The target is a uridine kinase from Marinomonas, possibly just one domain of it, and the starting design is a helical minibinder of 69 residues.

Target: MSRKFTFGFAALILTLLMGMTSTVQAKTNEKARLSNMAELFGLPLNDLSLSRLKRQLESMGLSSYPSYRDGEMSYSLGPEGILGVTNLTVFSNTSGYVRQALLSGVVESNEKRKALGALLEKKYGEPTEGHLNQGIGRSTWLFKDGTLIEFQNSTYDVSIMYVDEHPKVVNRSGKIDVEALSRKNQ

Starting design: MLSKKEKKELFREMKLILSLFSSAEEYEIAIKVIKKLFKKNPNEAIIFLAKFLEDGQDKEETKEIYKKI

Folding the sequences together gives this model.
Amino acid sequence: MSRKFTFGFAALILTLLMGMTSTVQAKTNEKARLSNMAELFGLPLNDLSLSRLKRQLESMGLSSYPSYRDGEMSYSLGPEGILGVTNLTVFSNTSGYVRQALLSGVVESNEKRKALGALLEKKYGEPTEGHLNQGIGRSTWLFKDGTLIEFQNSTYDVSIMYVDEHPKVVNRSGKIDVEALSRKNQ
Amino acid sequence: MLSKKEKKELFREMKLILSLFSSAEEYEIAIKVIKKLFKKNPNEAIIFLAKFLEDGQDKEETKEIYKKI
């Protein structure tokens, strides 16, 4: 990817987003709809099957590459990726459901780090825990469906972690073993 | 000037950004506009993406833009 073109994109995003920051907090209207659940590439995260996520990522032109561990799968998001976030690692349980998805990258541009935080805050609202100062900070959004998003961009090592704390589990009898579920899904 | 490879990578990156930060319904509408603009001039597609994400992702306005281009 041409670095010149991608830098222009990040700067343009930041310029436009900076115009939005000062007054939105007091508004309630029908057009300002916040997501009430973690969504990974347009898919609700709670009980998301790995096979469904793979199909979504492949439809966008991504291919997985080998991981060193069972239950892990990785994707390169391209040289610039999502504003400098260039890697996705997906962690699944033994039933084939997503437990965690880590988006990560080394993002040296302040403008790109600010844009990432601003976009998350625009989609999900103010963090449940932590704080974003003009898109920069450590923050967590907790959702009622048992999913969450953890974000940090206070350093160049940016991460957005999607977590389903209670992904679907199917045992041989179809019966849910609460004790085994608690041990296996952590 | 962007190569064929660079254009493919840029368009994929734009799809990833849109998919991650918009709803599935907003994605379906906006991607049609972005694809048309990208064929004409990738910079115009980038400007649209930035505005779409900024403006609260108004679906009705986007539909009108698609009809006019």
């Amino acid at each position: 990817m041409s670095r010149k073109f991608t830098f222009g994109f990040a700067a343009l995003i930041l310029t436009l987003l900076m115009g939005m920051t000062s007054t939105v907090q007091a508004k309630t209207n029908e057009k300002a709809r916040l997501s009430n659940m973690a969504e990974l590439f347009g898919l609700p995260l709670n009980d998301l099957s790995l096979s469904r996520l793979k199909r979504q990522l492949e439809s966008m032109g991504l291919s997985s590459y080998p991981s060193y561990r069972d239950g892990e799968m990785s994707y390169s998001l391209g040289p610039e990726g999502i504003l400098g976030v260039t890697n996705l690692t997906v962690f699944s349980n033994t039933s084939g459901y997503v437990r965690q998805a880590l988006l990560s990258g080394v993002v040296e541009s302040n403008e790109k780090r600010k844009a990432l935080g601003a976009l998350l805050e625009k989609k999900y609202g103010e963090p449940t825990e932590g704080h974003l100062n003009q898109g920069i900070g450590r923050s967590t959004w907790l959702f009622k469906d048992g999913t969450l998003i953890e974000f940090q961009n206070s350093t160049y090592d940016v991460s957005i972690m999607y977590v389903d704390e209670h992904p679907k589990v199917v045992n041989r009898s179809g019966k849910i073993d609460v004790e085994a579920l608690s041990r296996k899904n952590q | 000037m962007l190569s064929k490879k660079e254009k493919k990578e840029l368009f994929r990156e734009m799809k990833l950004i849109l998919s991650l930060f918009s709803s599935a319904e907003e994605y379906e509408i906006a991607i049609k506009v972005i694809k048309k603009l990208f064929k004409k001039n990738p910079n115009e597609a980038i400007i649209f993406l930035a505005k779409f994400l900024e403006d609260g992702q108004d679906k009705e306005e986007t539909k009108e833009i698609y009809k006019k281009i």

Every structure here, and every gain or loss, is a computed estimate rather than a measurement. The binder's first helix lays L16, I17, L20 and F21 across a nonpolar surface that includes the target's F41, I82, L103 and L119. Its third helix rests against the target's F9, I13 and L16. All mutations are in the binder, and each variant is compared with the current lead, initially the starting design.

Problem. What do E6Q, I17L and A50E do together?

Solution. The variant is much less likely to bind, by the model. Glutamate 50 brings a charge to the target's nonpolar L16 and loses target I13, plausibly a poor trade. Leucine 17 gives up target F9, and glutamine 6 has no lasting contact. The binder also shifts, obscuring individual effects.

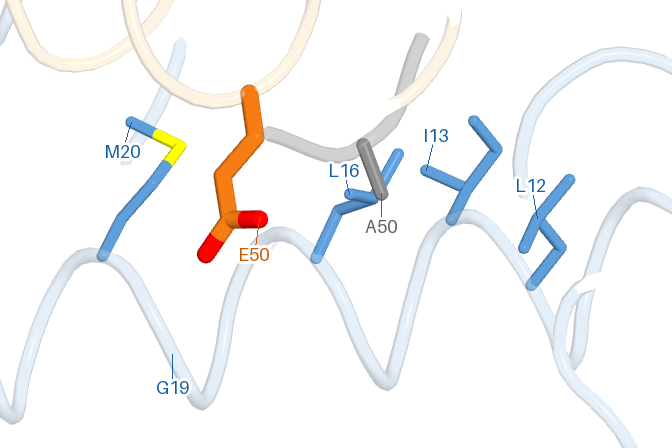
A50E near target L12, I13 and L16, with the old side chain gray, the new one orange and target residues blue. Only one of the repeated predictions is pictured each time, with dashes for its possible hydrogen bonds; a bond that most other predictions lack is treated as absent in the text.

Problem. How does a variant with E6N, E13Y and I17L compare?

Solution. It is a poorer predicted binder. Tyrosine 13 reaches the target's I13 and I82 but forfeits glutamate's hydrogen bonds to the backbone of target E80 and G81. Leucine 17 only grazes the surface, and the pose moves. These losses may outweigh asparagine 6's new contacts with target F5 and F9.

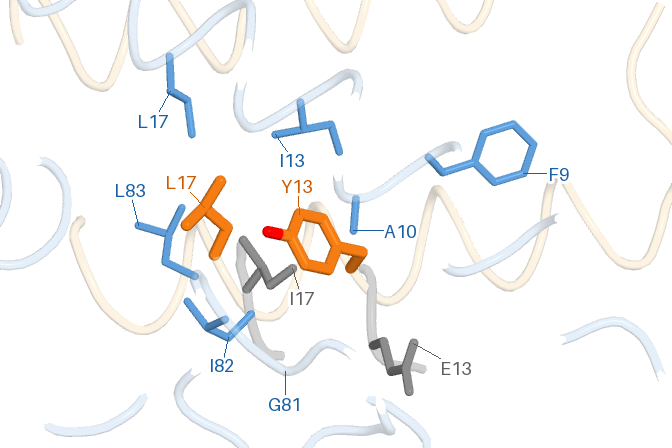
E13Y and I17L beside target F9, I13, G81 and I82.

Problem. What follows from K15V, I31K and L49A?

Solution. The set is expected to enhance affinity, and all three mutations enter the current lead. Valine 15 settles against target M60, which lysine only brushed. Lysine 31 hydrogen-bonds to target S59, while alanine 49 keeps contact with target F9. Matching nonpolar to nonpolar and polar to polar may explain the gain, though no mutation is tested alone.

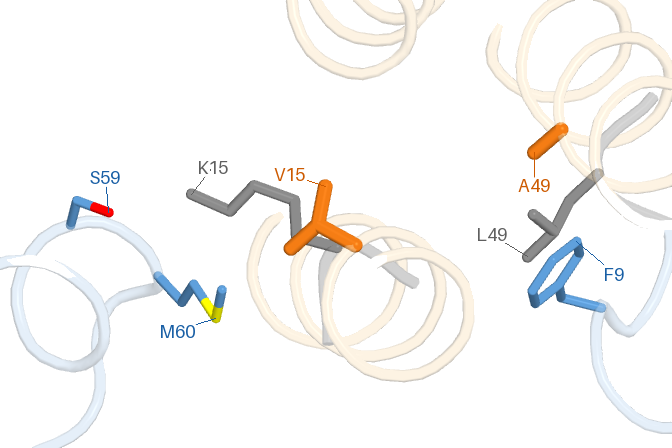
K15V and L49A with target F9, S59 and M60.

Problem. Do Y27F, D55E and T62L help or hurt?

Solution. They are expected to help, and all are carried forward. Phenylalanine 27 keeps tyrosine's contacts with target G42 and M60, where shedding a hydroxyl may suit the surroundings. Glutamate 55 just reaches target K122, and leucine 62 makes no steady contact. Binder L53 gains a backbone hydrogen bond to that lysine, but such modest changes explain the result only partly.

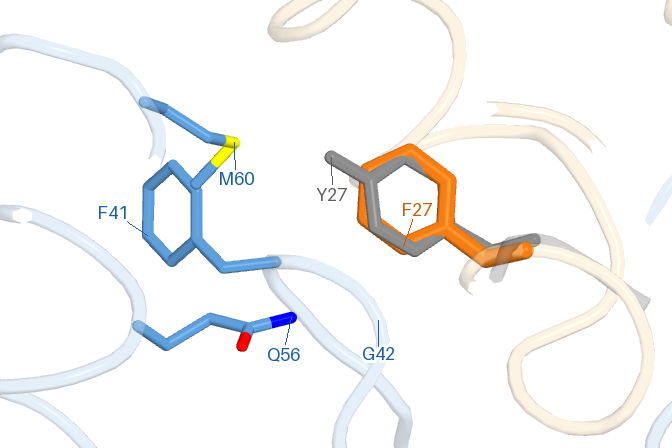
Y27F next to target F41, G42 and M60.

Problem. What is the effect of S19G, F21Q and S22A?

Solution. The combination is computed to be strongly unfavorable. Binder F21 lay among the target's I82, L116, L119 and L120, whereas polar glutamine meets only target K122. Glycine, a poor helix former, loses position 19's backbone hydrogen bonds to target F41 and G42. Alanine 22 preserves the backbone bond to target K123.

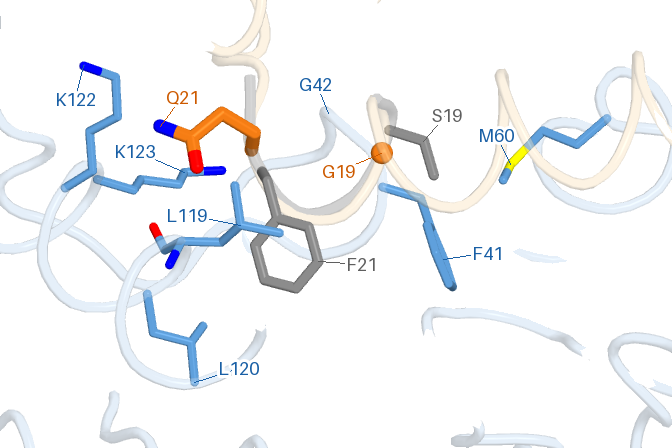
F21Q and S19G amid target F41, G42, L119 and K122.

Problem. Suppose F21Q and S22A come with K59L instead?

Solution. Predicted affinity again falls sharply. Glutamine 21 abandons the same nonpolar cluster, and position 59 has no steady target contact either way. Binder S19 loses its backbone bonds even though it is unchanged, suggesting that the ring at 21 helps seat the neighboring helix turn.

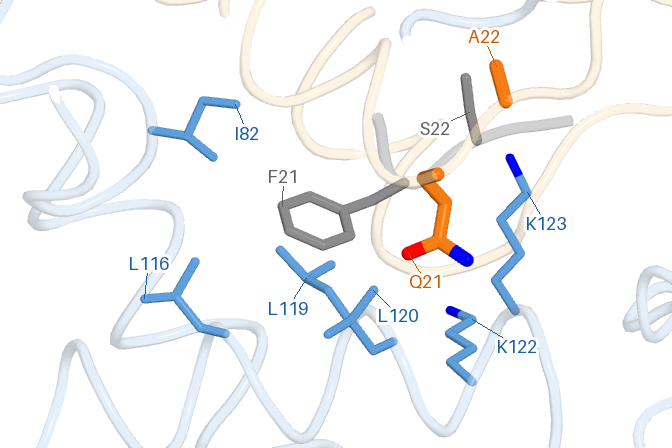
F21Q and S22A near target L116, L119, K122 and K123.

Problem. And if F21Q accompanies K4E and A30V?

Solution. This too is a far poorer predicted binder. Glutamine touches target L119 and K122 but misses I82, L116 and L120. Positions 4 and 30 make no steady target contact, so F21Q, shared by three large declines, is the likeliest cause.

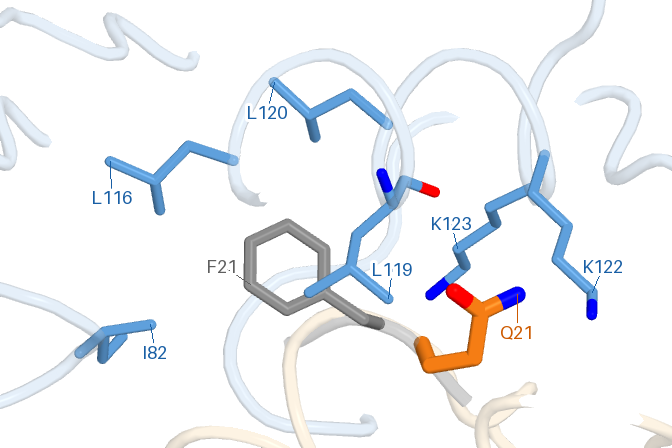
F21Q with target I82, L116, L119 and L120.

Problem. How do L16Y, F27W and G56D fare?

Solution. They are expected to reduce affinity greatly. Tyrosine 16 retains target M60, L62 and I82 but loses F41 and L77, perhaps because a rigid ring fits this hollow less well than leucine. Tryptophan 27 exchanges target M60 for Q56. Aspartate 56 meets target R33, apparently without compensating.

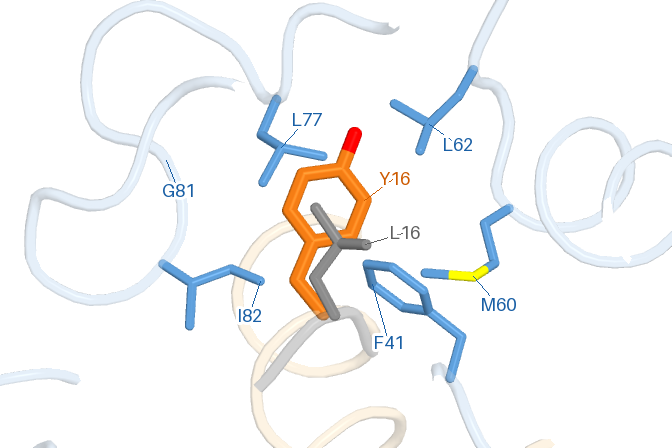
L16Y among target F41, M60, L62, L77 and I82.

Problem. What happens with A24Q, F27W and E28K?

Solution. By the model, binding becomes less likely. Alanine 24 nestled against target E39, G42 and L43, with a backbone bond to E39, while the longer glutamine contacts P44 instead. Tryptophan 27 loses target G42 and M60, and lysine 28 drops a hydrogen bond to target Q56. The second helix seems to lack room for the added bulk.

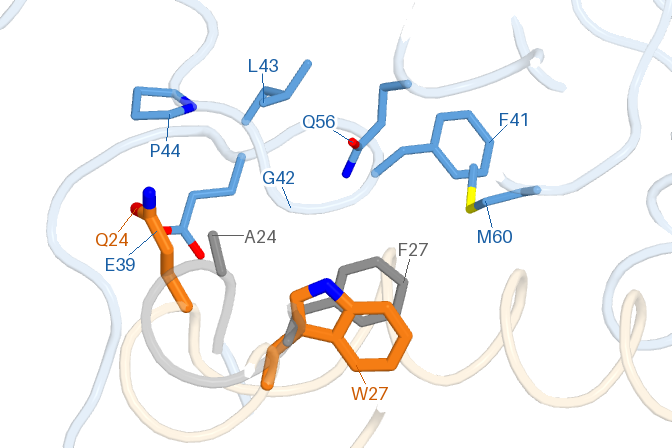
A24Q and F27W beside target E39, G42, P44 and M60.

Problem. What do L10F, L20F and E55D bring?

Solution. They are expected to hurt considerably. Phenylalanine 20 reaches further, to target I160 and Y162, and phenylalanine 10 meets target F7, G8 and F9. Aspartate 55 loses a faint touch on target K122. Meanwhile binder L16 parts from target M60 and L62, so the new rings may gain contacts by unseating a neighbor.

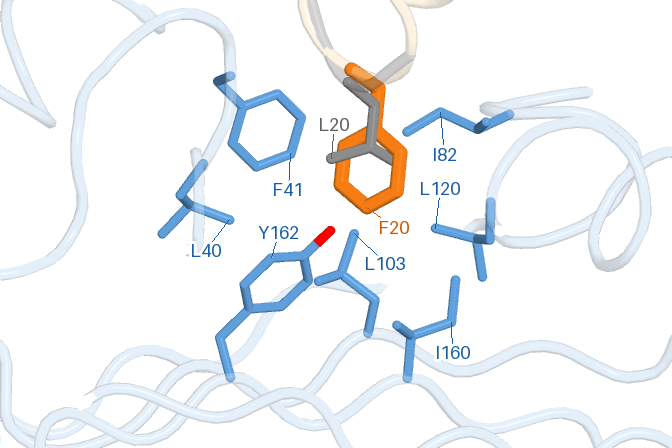
L20F near target F41, L103, I160 and Y162.

Problem. What about L10M, L20E and E26I?

Solution. These are computed to be unfavorable. Glutamate 20 hydrogen-bonds to target Y162 but leaves L40 and L103, and burying its charge is probably costly. Isoleucine 26 removes the salt bridge to target R33, and methionine 10 finds no steady partner.

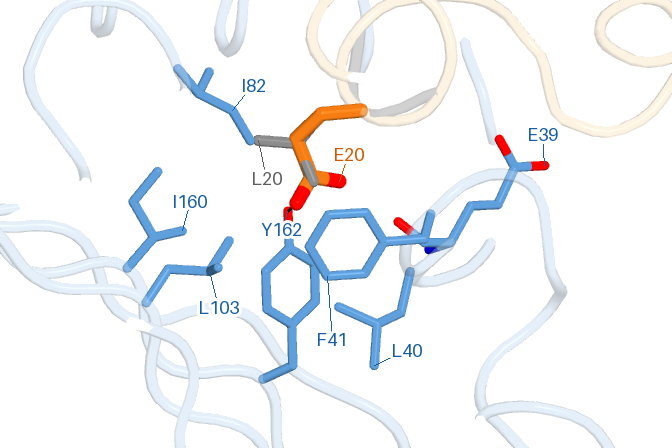
L20E with target L40, I82, L103 and Y162.

Problem. How does the model treat L18M, S23G and A50R?

Solution. It makes the variant far less likely to bind. Positions 18 and 23 had only glancing contacts. Arginine 50 moves from target L12 to L16, and binder L53 loses target I13 and L119. As with glutamate earlier, a long charged side chain seems ill suited to this nonpolar spot, although glycine 23 may also loosen the loop.

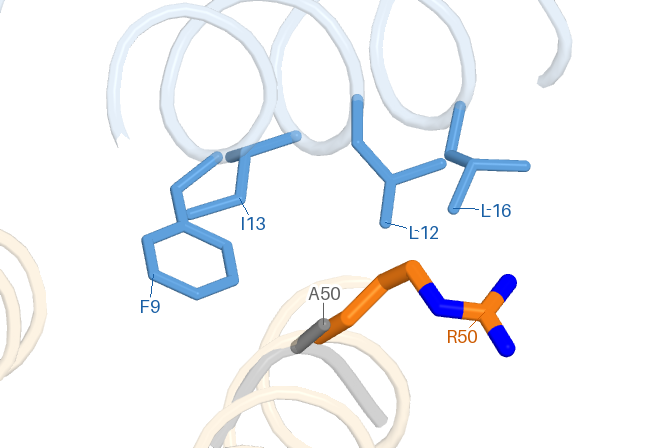
A50R against target L12, I13 and L16.

Problem. What results from F21R, E26Q and L53F?

Solution. A large loss of affinity is predicted. Arginine 21 leaves most of the nonpolar cluster and sits near the like charge of target K122. Glutamine 26 loses the salt bridge to target R33, while phenylalanine 53 keeps target I13 but loses L119 and the bond to K122. The binder shifts, and all three may contribute.

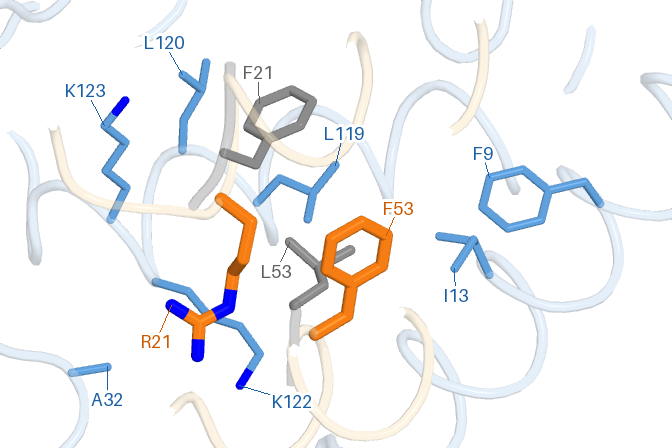
F21R and L53F near target I13, L119 and K122.

Problem. Where do I17T, S22D and E55P leave the design?

Solution. They yield a poorer predicted binder. The smaller, more polar threonine 17 keeps target F9 and I82 but loses L83. Aspartate 22 retains the backbone bond to target K123. Proline 55 contacts target L17 and K122, yet may strain the end of the third helix.

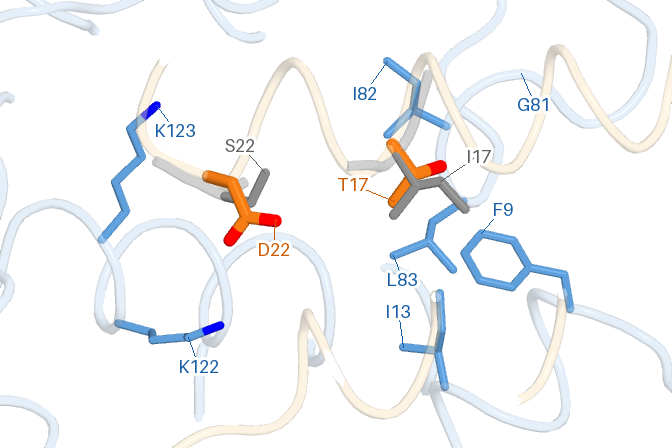
I17T and S22D with target F9, I82, L83 and K123.

Problem. What is the outcome of I17L, S19F and E54K?

Solution. The set is computed to be very unfavorable. Leucine 17 keeps the old contacts and adds target I13. Phenylalanine 19 reaches target Q56 but loses the backbone bond to F41, and binder A24 separates from target E39, suggesting crowding. Lysine 54 keeps its contacts, though it may repel target K122.

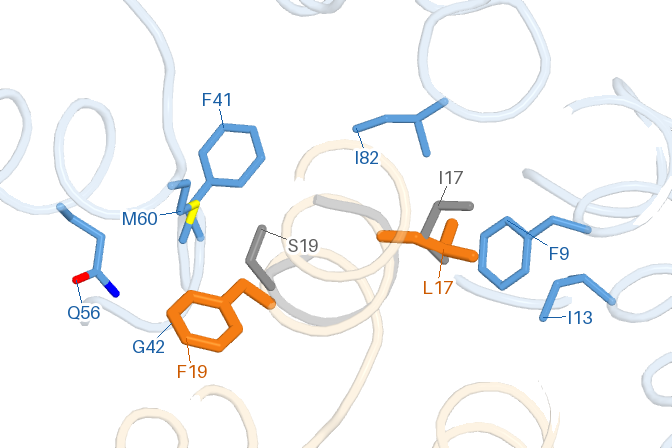
S19F and I17L beside target F9, F41, G42 and I82.

The best predicted binder overall is the current lead, carrying K15V, Y27F, I31K, L49A, D55E and T62L, and its interface is modelled with confidence.

Final design: MLSKKEKKELFREMVLILSLFSSAEEFEIAKKVIKKLFKKNPNEAIIFAAKFLEEGQDKEELKEIYKKI

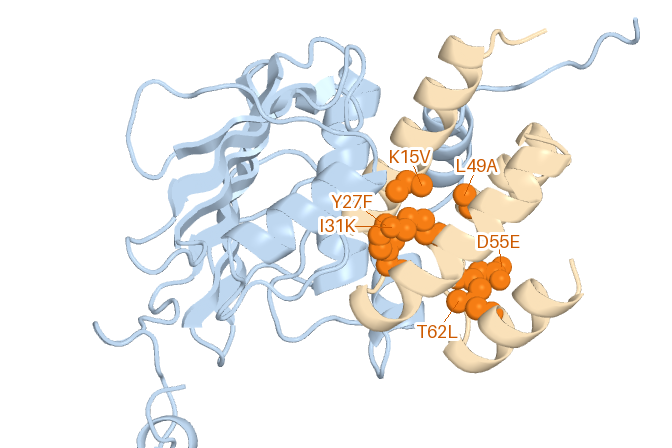
The final complex, with the target pale blue, the binder pale orange and side chains that differ from the start as orange spheres.

The predictions favor a nonpolar core on the binder's first helix: leucines at 16 and 20, isoleucine at 17 and, with the clearest support, phenylalanine at 21 against the target's I82, L116, L119 and L120. Binder V15 and F27 cover target M60, and L53 bridges target I13 and L119. Small side chains suit the close approaches, with serine at 19 and alanine at 24 and 50. Around the edge, binder E26, E28 and K31 offer polar partners to target R33, Q56 and S59.

Since mutations came in groups, these preferences are inferences. They argue against polar or charged side chains at 20, 21 and 50, glycine at 19, and bulkier rings at 16, 19, 20 and 27, where new contacts tend to cost existing ones.